Biochemist: How does a binder grip a surface where greasy side chains lie among charged ones, which are costly to strip of water? Here the target is a MarR family winged helix-turn-helix transcriptional regulator from Oscillospiraceae.

The target sequence is: MADNRKKNILRYSKYIHLKIECEINTMLAGKGITAAQSHVLMYIMEHNGEPVFSTAIHHDLNISRATVSGLIKKLRAGGYLSYEGSDDDERHKKIIATEKAYTLQQDICDCLKKIETMAFRNFTDQELDEMERLQKKMIDNTI

The starting minibinder, of 73 residues, is: MKKFSPDDDPRDVLRYLLRELRAVAAAGDDKDALIDLFIESYERYSDYQVENDDDAEVESLMQQALQTADDAL

Computed backbone of the complex, before any changes:
Amino acid sequence: MADNRKKNILRYSKYIHLKIECEINTMLAGKGITAAQSHVLMYIMEHNGEPVFSTAIHHDLNISRATVSGLIKKLRAGGYLSYEGSDDDERHKKIIATEKAYTLQQDICDCLKKIETMAFRNFTDQELDEMERLQKKMIDNTI
Amino acid sequence: MKKFSPDDDPRDVLRYLLRELRAVAAAGDDKDALIDLFIESYERYSDYQVENDDDAEVESLMQQALQTADDAL
Repeated sequence: MADNRKKNILRYSKYIHLKIECEINTMLAGKGITAAQSHVLMYIMEHNGEPVFSTAIHHDLNISRATVSGLIKKLRAGGYLSYEGSDDDERHKKIIATEKAYTLQQDICDCLKKIETMAFRNFTDQELDEMERLQKKMIDNTI
Repeated sequence: MKKFSPDDDPRDVLRYLLRELRAVAAAGDDKDALIDLFIESYERYSDYQVENDDDAEVESLMQQALQTADDAL
């Protein structure tokens, strides 16, 4: 008898992640940003107005430099991000969130709260504790 | 499943995947295939979003895939 539990757990984890991203895309569509863009915006806004380099985004969010570059380009075009510093040296510019980005902060937080409610509906506290422990165990195995 | 090449139009790929997703959903007996088709659809959609300007058909195709999977799962 084939035991597919490990393959299913990995498949389900990927499906759940992508389903959540799709739901975030739907909820934020009226605001004109994608889920991927919202993750970058929230990362930058968590720095309390301190500028951020694209290399920090690449490293801390575990997304490729090419993907970071594309997201920054779209977010700047939408007026959500700008470069701080001299107009003459774009390659050394730091990235900051604009006032327009901060107007979205509560909407993004509300969206994430709705995702939590959806994803953990009917979970007990004990089930949440076990899931967190087991996911940390898997993280430790991948280090 | 059809093998795609890098030269295939990404919108044609998404249309094909939606058709396959609907066929599997209508048959009603393979939830794992449904999950796998949704995963591939979203991955191709995400790649399109990174590389291209917004496209209303691409957004519609992905929303239809989401709804199809939700209704069948």

Structural biologist: It has to cover nonpolar surface while leaving charges either wet or paired. All structures and outcomes here are computed, not measured. Each variant is made from and compared with the best design so far, the incumbent. Initially that is the starting design, which has no reliably predicted placement on the target.

Biochemist: What does mutating binder Leu66 to Lys, in helix 3, do?

Structural biologist: It ranks far higher and becomes the incumbent. The binder now has a defined placement, with Lys66 lying against target Lys19, Cys22 and Glu23 and forming a salt bridge to Glu23. Lysine probably suits this spot because its hydrocarbon stem can pack while its tip pairs with the acid.

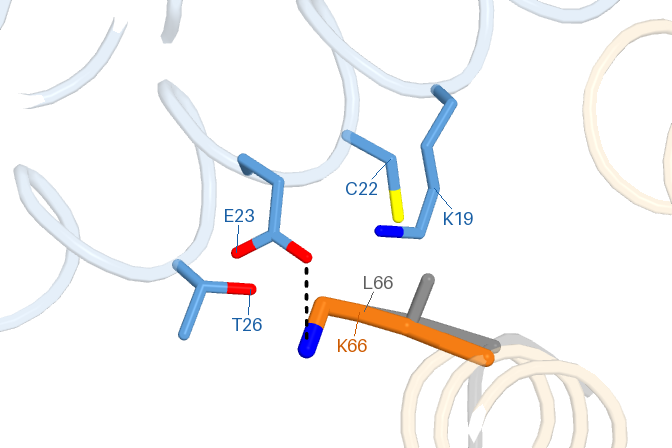
Binder Leu66 (gray) to Lys (orange), with target Lys19, Cys22, Glu23 and Thr26 in blue. These views use one predicted model apiece and draw its polar contacts as dashes; some don't hold up in repeat predictions, and the text doesn't count them.

Biochemist: And binder Phe38 to Tyr, in helix 2?

Structural biologist: That is predicted to bind far worse. Phenylalanine nestles among target Tyr15, Leu18, Lys19 and Cys22. Tyrosine loses Cys22, and binder Lys66 ends up near the like charge of target Lys19. The added hydroxyl seems hard to accommodate.

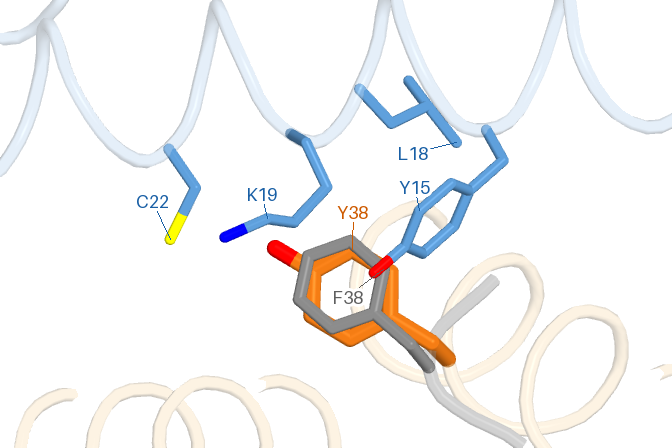
Phe38 to Tyr, with target Tyr15, Leu18, Lys19 and Cys22.

Biochemist: What about binder Gln49 to Thr, further along that helix?

Structural biologist: It ranks about level, so Gln49 stays. Glutamine touches target Thr34 and makes a backbone hydrogen bond to target Lys74, whereas threonine only grazes Lys74. Those contacts apparently add little.

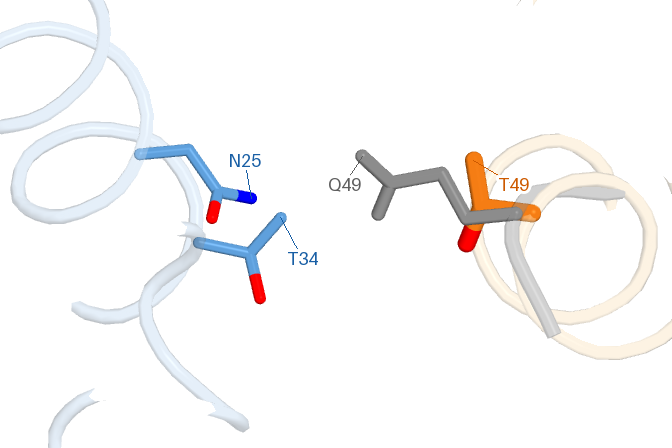
Gln49 to Thr, with target Asn25 and Thr34.

Biochemist: How does binder Glu43 to Asp, also in helix 2, fare?

Structural biologist: It underperforms in silico. Both acids form a salt bridge with target Lys14, and binder Met62 even gains contact with target Cys22, so the contacts don't explain the drop. Perhaps the longer glutamate reaches its partner more comfortably.

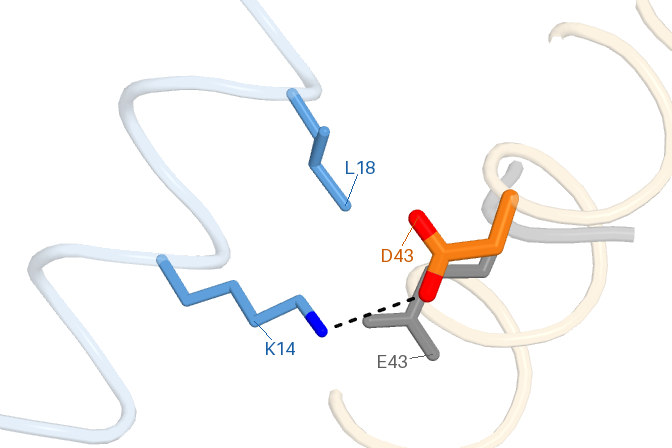
Glu43 to Asp, with target Lys14 and Leu18.

Biochemist: And next door, binder Tyr42 to His?

Structural biologist: It is far inferior by the score. Tyrosine covers target Leu18, Glu21 and Cys22 and hydrogen-bonds to Asn25. Histidine keeps Leu18 and Cys22 and bonds to the Leu18 backbone, but loses Glu21 and Asn25. The smaller ring probably cannot span the patch.

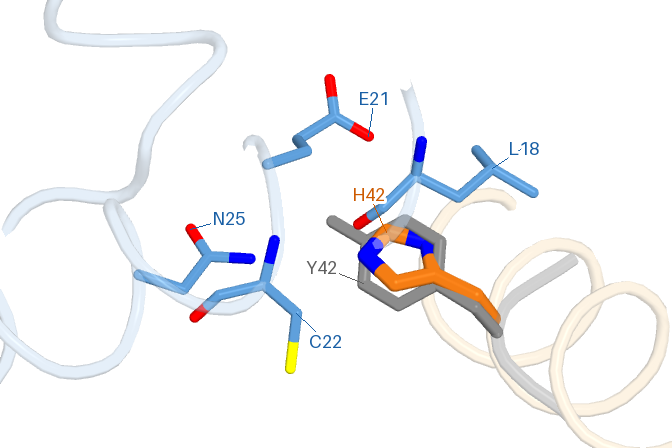
Tyr42 to His, with target Leu18, Glu21, Cys22 and Asn25.

Biochemist: What happens with binder Asp32 to Asn, early in helix 2?

Structural biologist: It outperforms the incumbent in silico and replaces it. Asparagine gives up a salt bridge with target Arg11, but still leans on that residue and gains a hydrogen bond to target Asn8. Binder Asp36 now rests against Arg11 too. With that acid nearby, a neutral amide may be more useful than another charge.

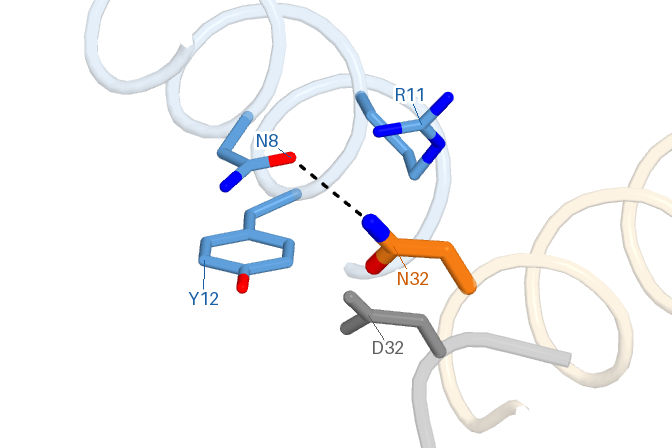
Asp32 to Asn, with target Asn8, Arg11 and Tyr12.

Biochemist: What of binder Phe38 to Ile?

Structural biologist: It ranks far lower. Of the ring's target partners, isoleucine keeps only Tyr15. Binder Tyr42 also loses target Glu21 and Asn25, and binder Lys66 comes off target Lys19. Together with the tyrosine variant, this suggests a need for a flat ring without a polar tip.

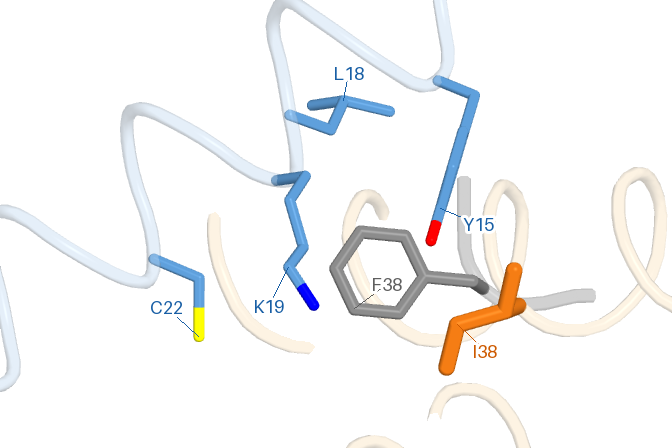
Phe38 to Ile, with target Tyr15, Leu18, Lys19 and Cys22.

Biochemist: And binder Val50 to Glu, near the end of helix 2?

Structural biologist: Predicted binding is essentially unchanged, and Val50 remains. Valine sits against target Thr67, Gly70 and Leu71, while glutamate hydrogen-bonds to Thr67 instead. The polar contact may offset the lost packing.

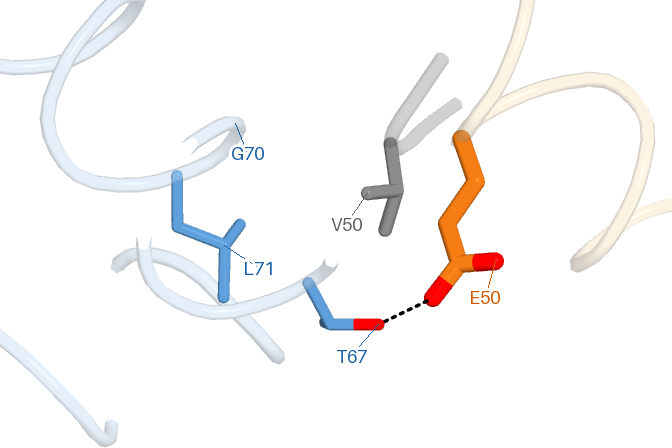
Val50 to Glu, with target Thr67, Gly70 and Leu71.

Biochemist: How about binder Ile35 to Tyr, in the same helix?

Structural biologist: It is comparable by the score, so Ile35 is kept. Either side chain lies against target Arg11, Tyr12 and Tyr15, which suggests there is room for extra bulk but no reward for it.

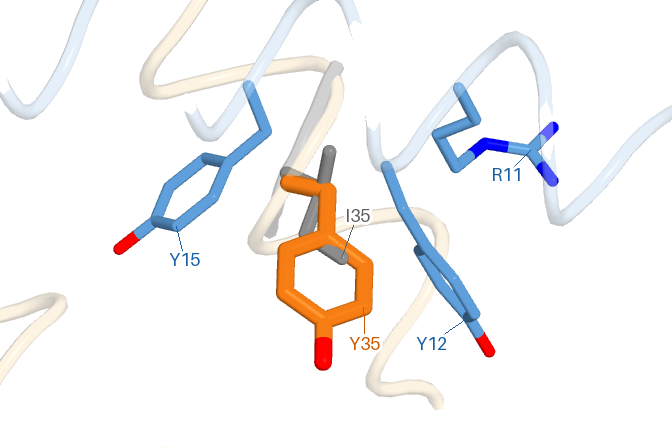
Ile35 to Tyr, with target Arg11, Tyr12 and Tyr15.

Biochemist: In helix 3, what does binder Gln63 to Ser do?

Structural biologist: The ranking hardly moves, and the incumbent stands. Glutamine only brushes target Thr26 and serine makes no lasting contact, so there is probably little to lose.

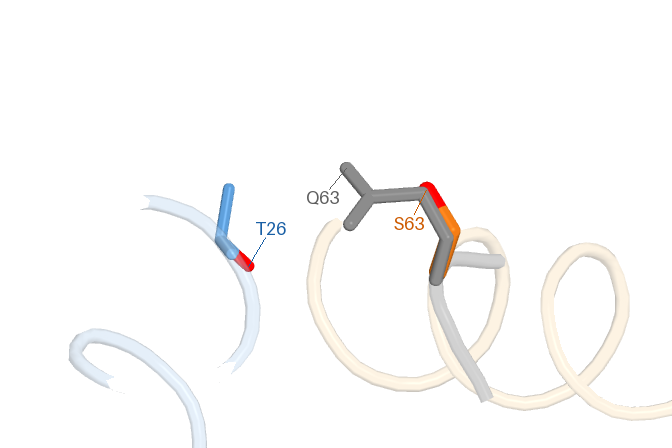
Gln63 to Ser, with target Thr26.

Biochemist: And binder Asn52 to Glu, in the loop after helix 2?

Structural biologist: It performs about the same in silico and is not adopted. Both residues make a backbone hydrogen bond to target Lys74, an interaction that seems indifferent to this swap.

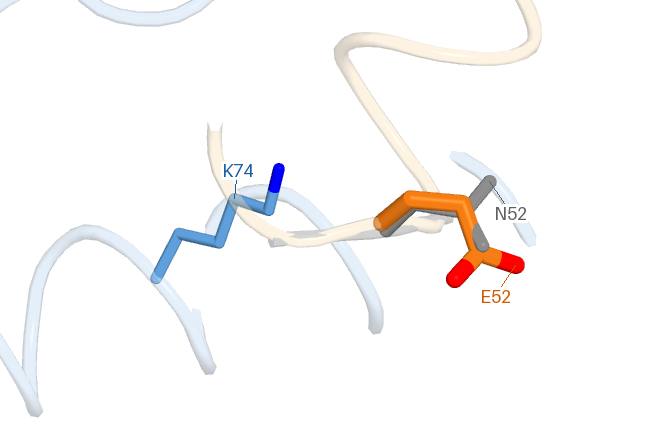
Asn52 to Glu, with target Lys74.

Biochemist: Suppose binder Asp36 to Trp is combined with Tyr42 to Ile, both in helix 2?

Structural biologist: The pair is predicted to diminish binding greatly, and the binder can no longer be placed with confidence. In the incumbent, Asp36 forms a salt bridge with target Arg11, and Tyr42 reaches from target Leu18 to Asn25. Either loss could matter, and their effects cannot be separated.

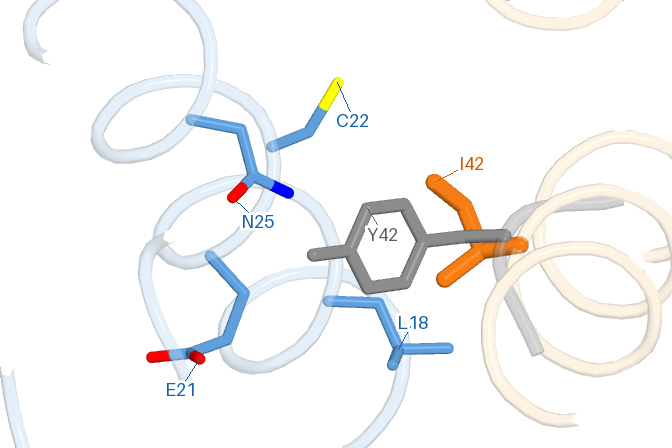
Tyr42 to Ile, with target Leu18, Glu21, Cys22 and Asn25.

Biochemist: What about binder Leu34 to Val in helix 2, with Val58 to Ala in helix 3?

Structural biologist: That variant is superior by the score and becomes the incumbent. Neither position holds a contact with the target, before or after. Elsewhere, binder Glu51 gains a salt bridge to target Lys73 and takes over backbone hydrogen bonding to target Lys74 from binder Gln49 and Asn52. Gln49 now bonds to target Asn25. Smaller side chains may let the helices settle differently, though neither mutation can be credited alone.

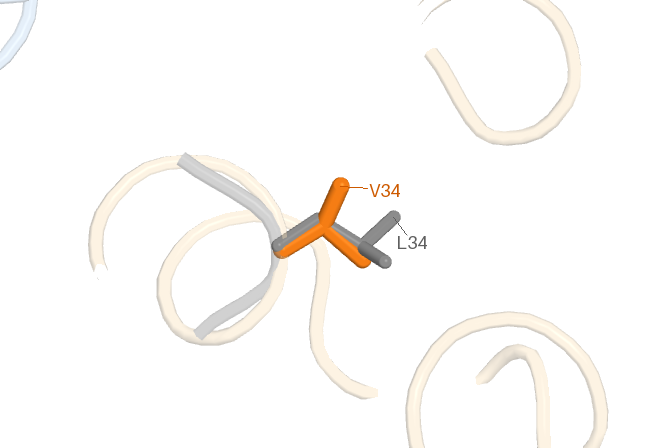
Leu34 to Val, with no target residue near enough to be drawn.

Biochemist: And binder Asn32 to Asp together with Leu73 to Phe, at the chain's tail?

Structural biologist: It underperforms badly in silico. Asp32 regains the salt bridge with target Arg11 but loses target Asn8, and binder Asp36 stops packing against Arg11. Phe73 merely skims target Tyr15, where leucine rests snugly. The earlier comparison at position 32 suggests aspartate explains part of the drop, but the share due to Phe73 is unknown.

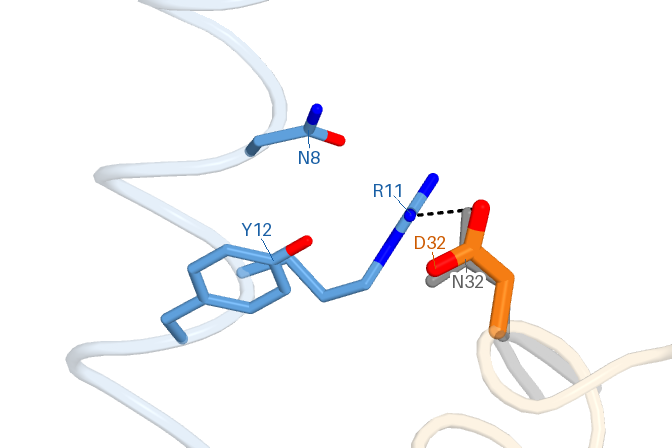
Asn32 to Asp, with target Asn8, Arg11 and Tyr12.

Biochemist: How does binder Ile39 to Val, midway along helix 2, compare?

Structural biologist: It roughly ties, leaving Ile39 in place. Valine still contacts target Lys14, Tyr15 and Leu18, so isoleucine's extra carbon looks dispensable.

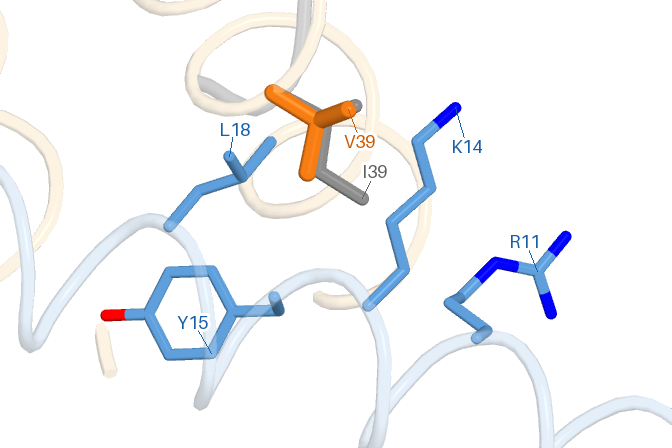
Ile39 to Val, with target Arg11, Lys14, Tyr15 and Leu18.

Biochemist: And binder Ile39 to Leu?

Structural biologist: This one is predicted to bind far worse. Leucine touches the same target residues, but packing is lost between binder Asp36 and target Arg11, and between binder Phe38 and target Leu18. Isoleucine and valine branch at the beta carbon, whereas leucine branches further out and may displace its neighbors.

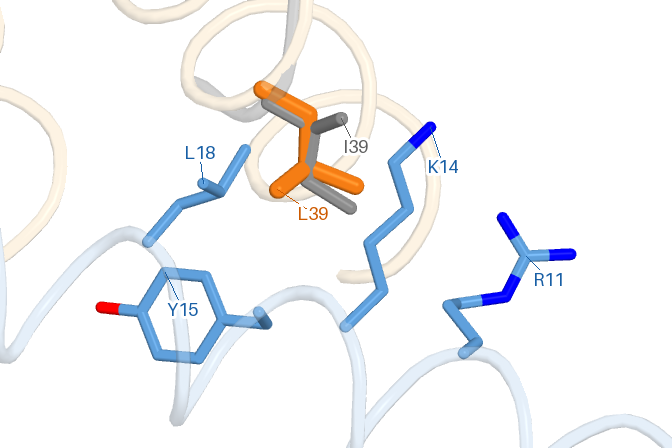
Ile39 to Leu, with target Arg11, Lys14, Tyr15 and Leu18.

Biochemist: What does binder Gln49 to Leu with Glu51 to Lys, both in helix 2, give?

Structural biologist: It ranks lower. Leu49 trades target Asn25 and Thr34 for a backbone hydrogen bond to Lys74, and Lys51 lets go of target Lys73 and Lys74. Binder Asn52 regains its bond to Lys74, but binder Val50 loses target Gly70, and binder Asp53 loses its bond to target Gln37 and its packing against Lys74. Repulsion between lysines is plausible, though not isolated here.

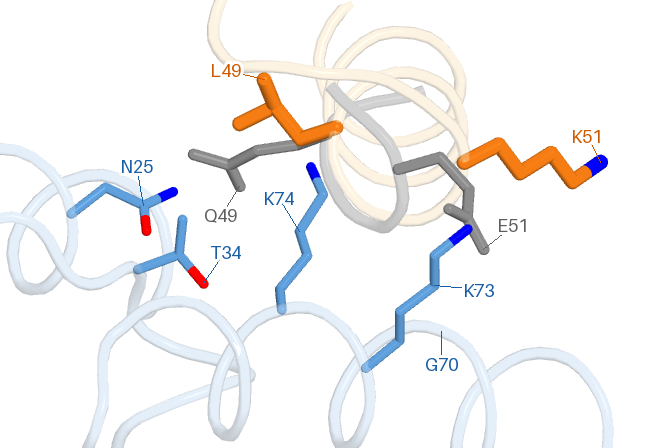
Gln49 to Leu and Glu51 to Lys, with target Asn25, Thr34, Gly70, Lys73 and Lys74.

Biochemist: Which design ranks highest overall?

Structural biologist: The one carrying Leu66 to Lys, Asp32 to Asn, Leu34 to Val and Val58 to Ala. It ranks far above the start, and its interface is confidently predicted.

Its sequence is: MKKFSPDDDPRDVLRYLLRELRAVAAAGDDKNAVIDLFIESYERYSDYQVENDDDAEAESLMQQAKQTADDAL

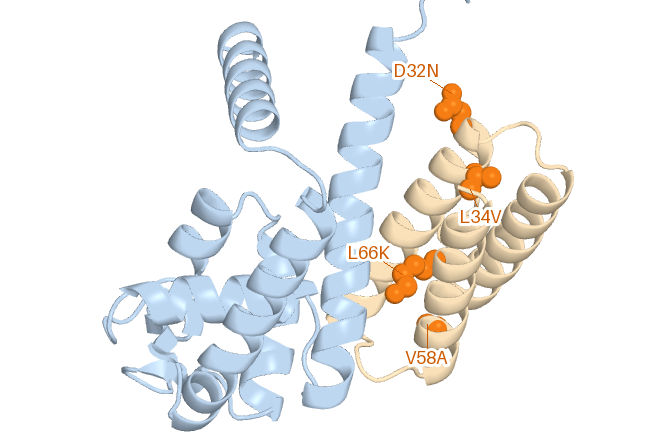
The final complex, with the target pale blue, the binder pale orange and side chains that differ from the start as orange spheres.

Biochemist: So what does this target want from a binder?

Structural biologist: The predictions favor a nonpolar face on binder helix 2 against target Tyr15, Leu18 and Cys22, with phenylalanine at 38, a beta-branched side chain at 39 and tyrosine at 42. Around it they favor matched polar partners: binder Asn32 for target Asn8, Glu43 for target Lys14 and Lys66 for target Glu23. Acids at binder 36 and 51 and leucine at 73 also look useful, though that evidence comes from paired mutations. Binder positions 35, 49, 50, 52 and 63 each tolerate a substitution. The predictions argue against altering the rings at 38 and 42, putting leucine at 39, shortening the acid at 43 and, more tentatively, facing the target's lysines with positive charge.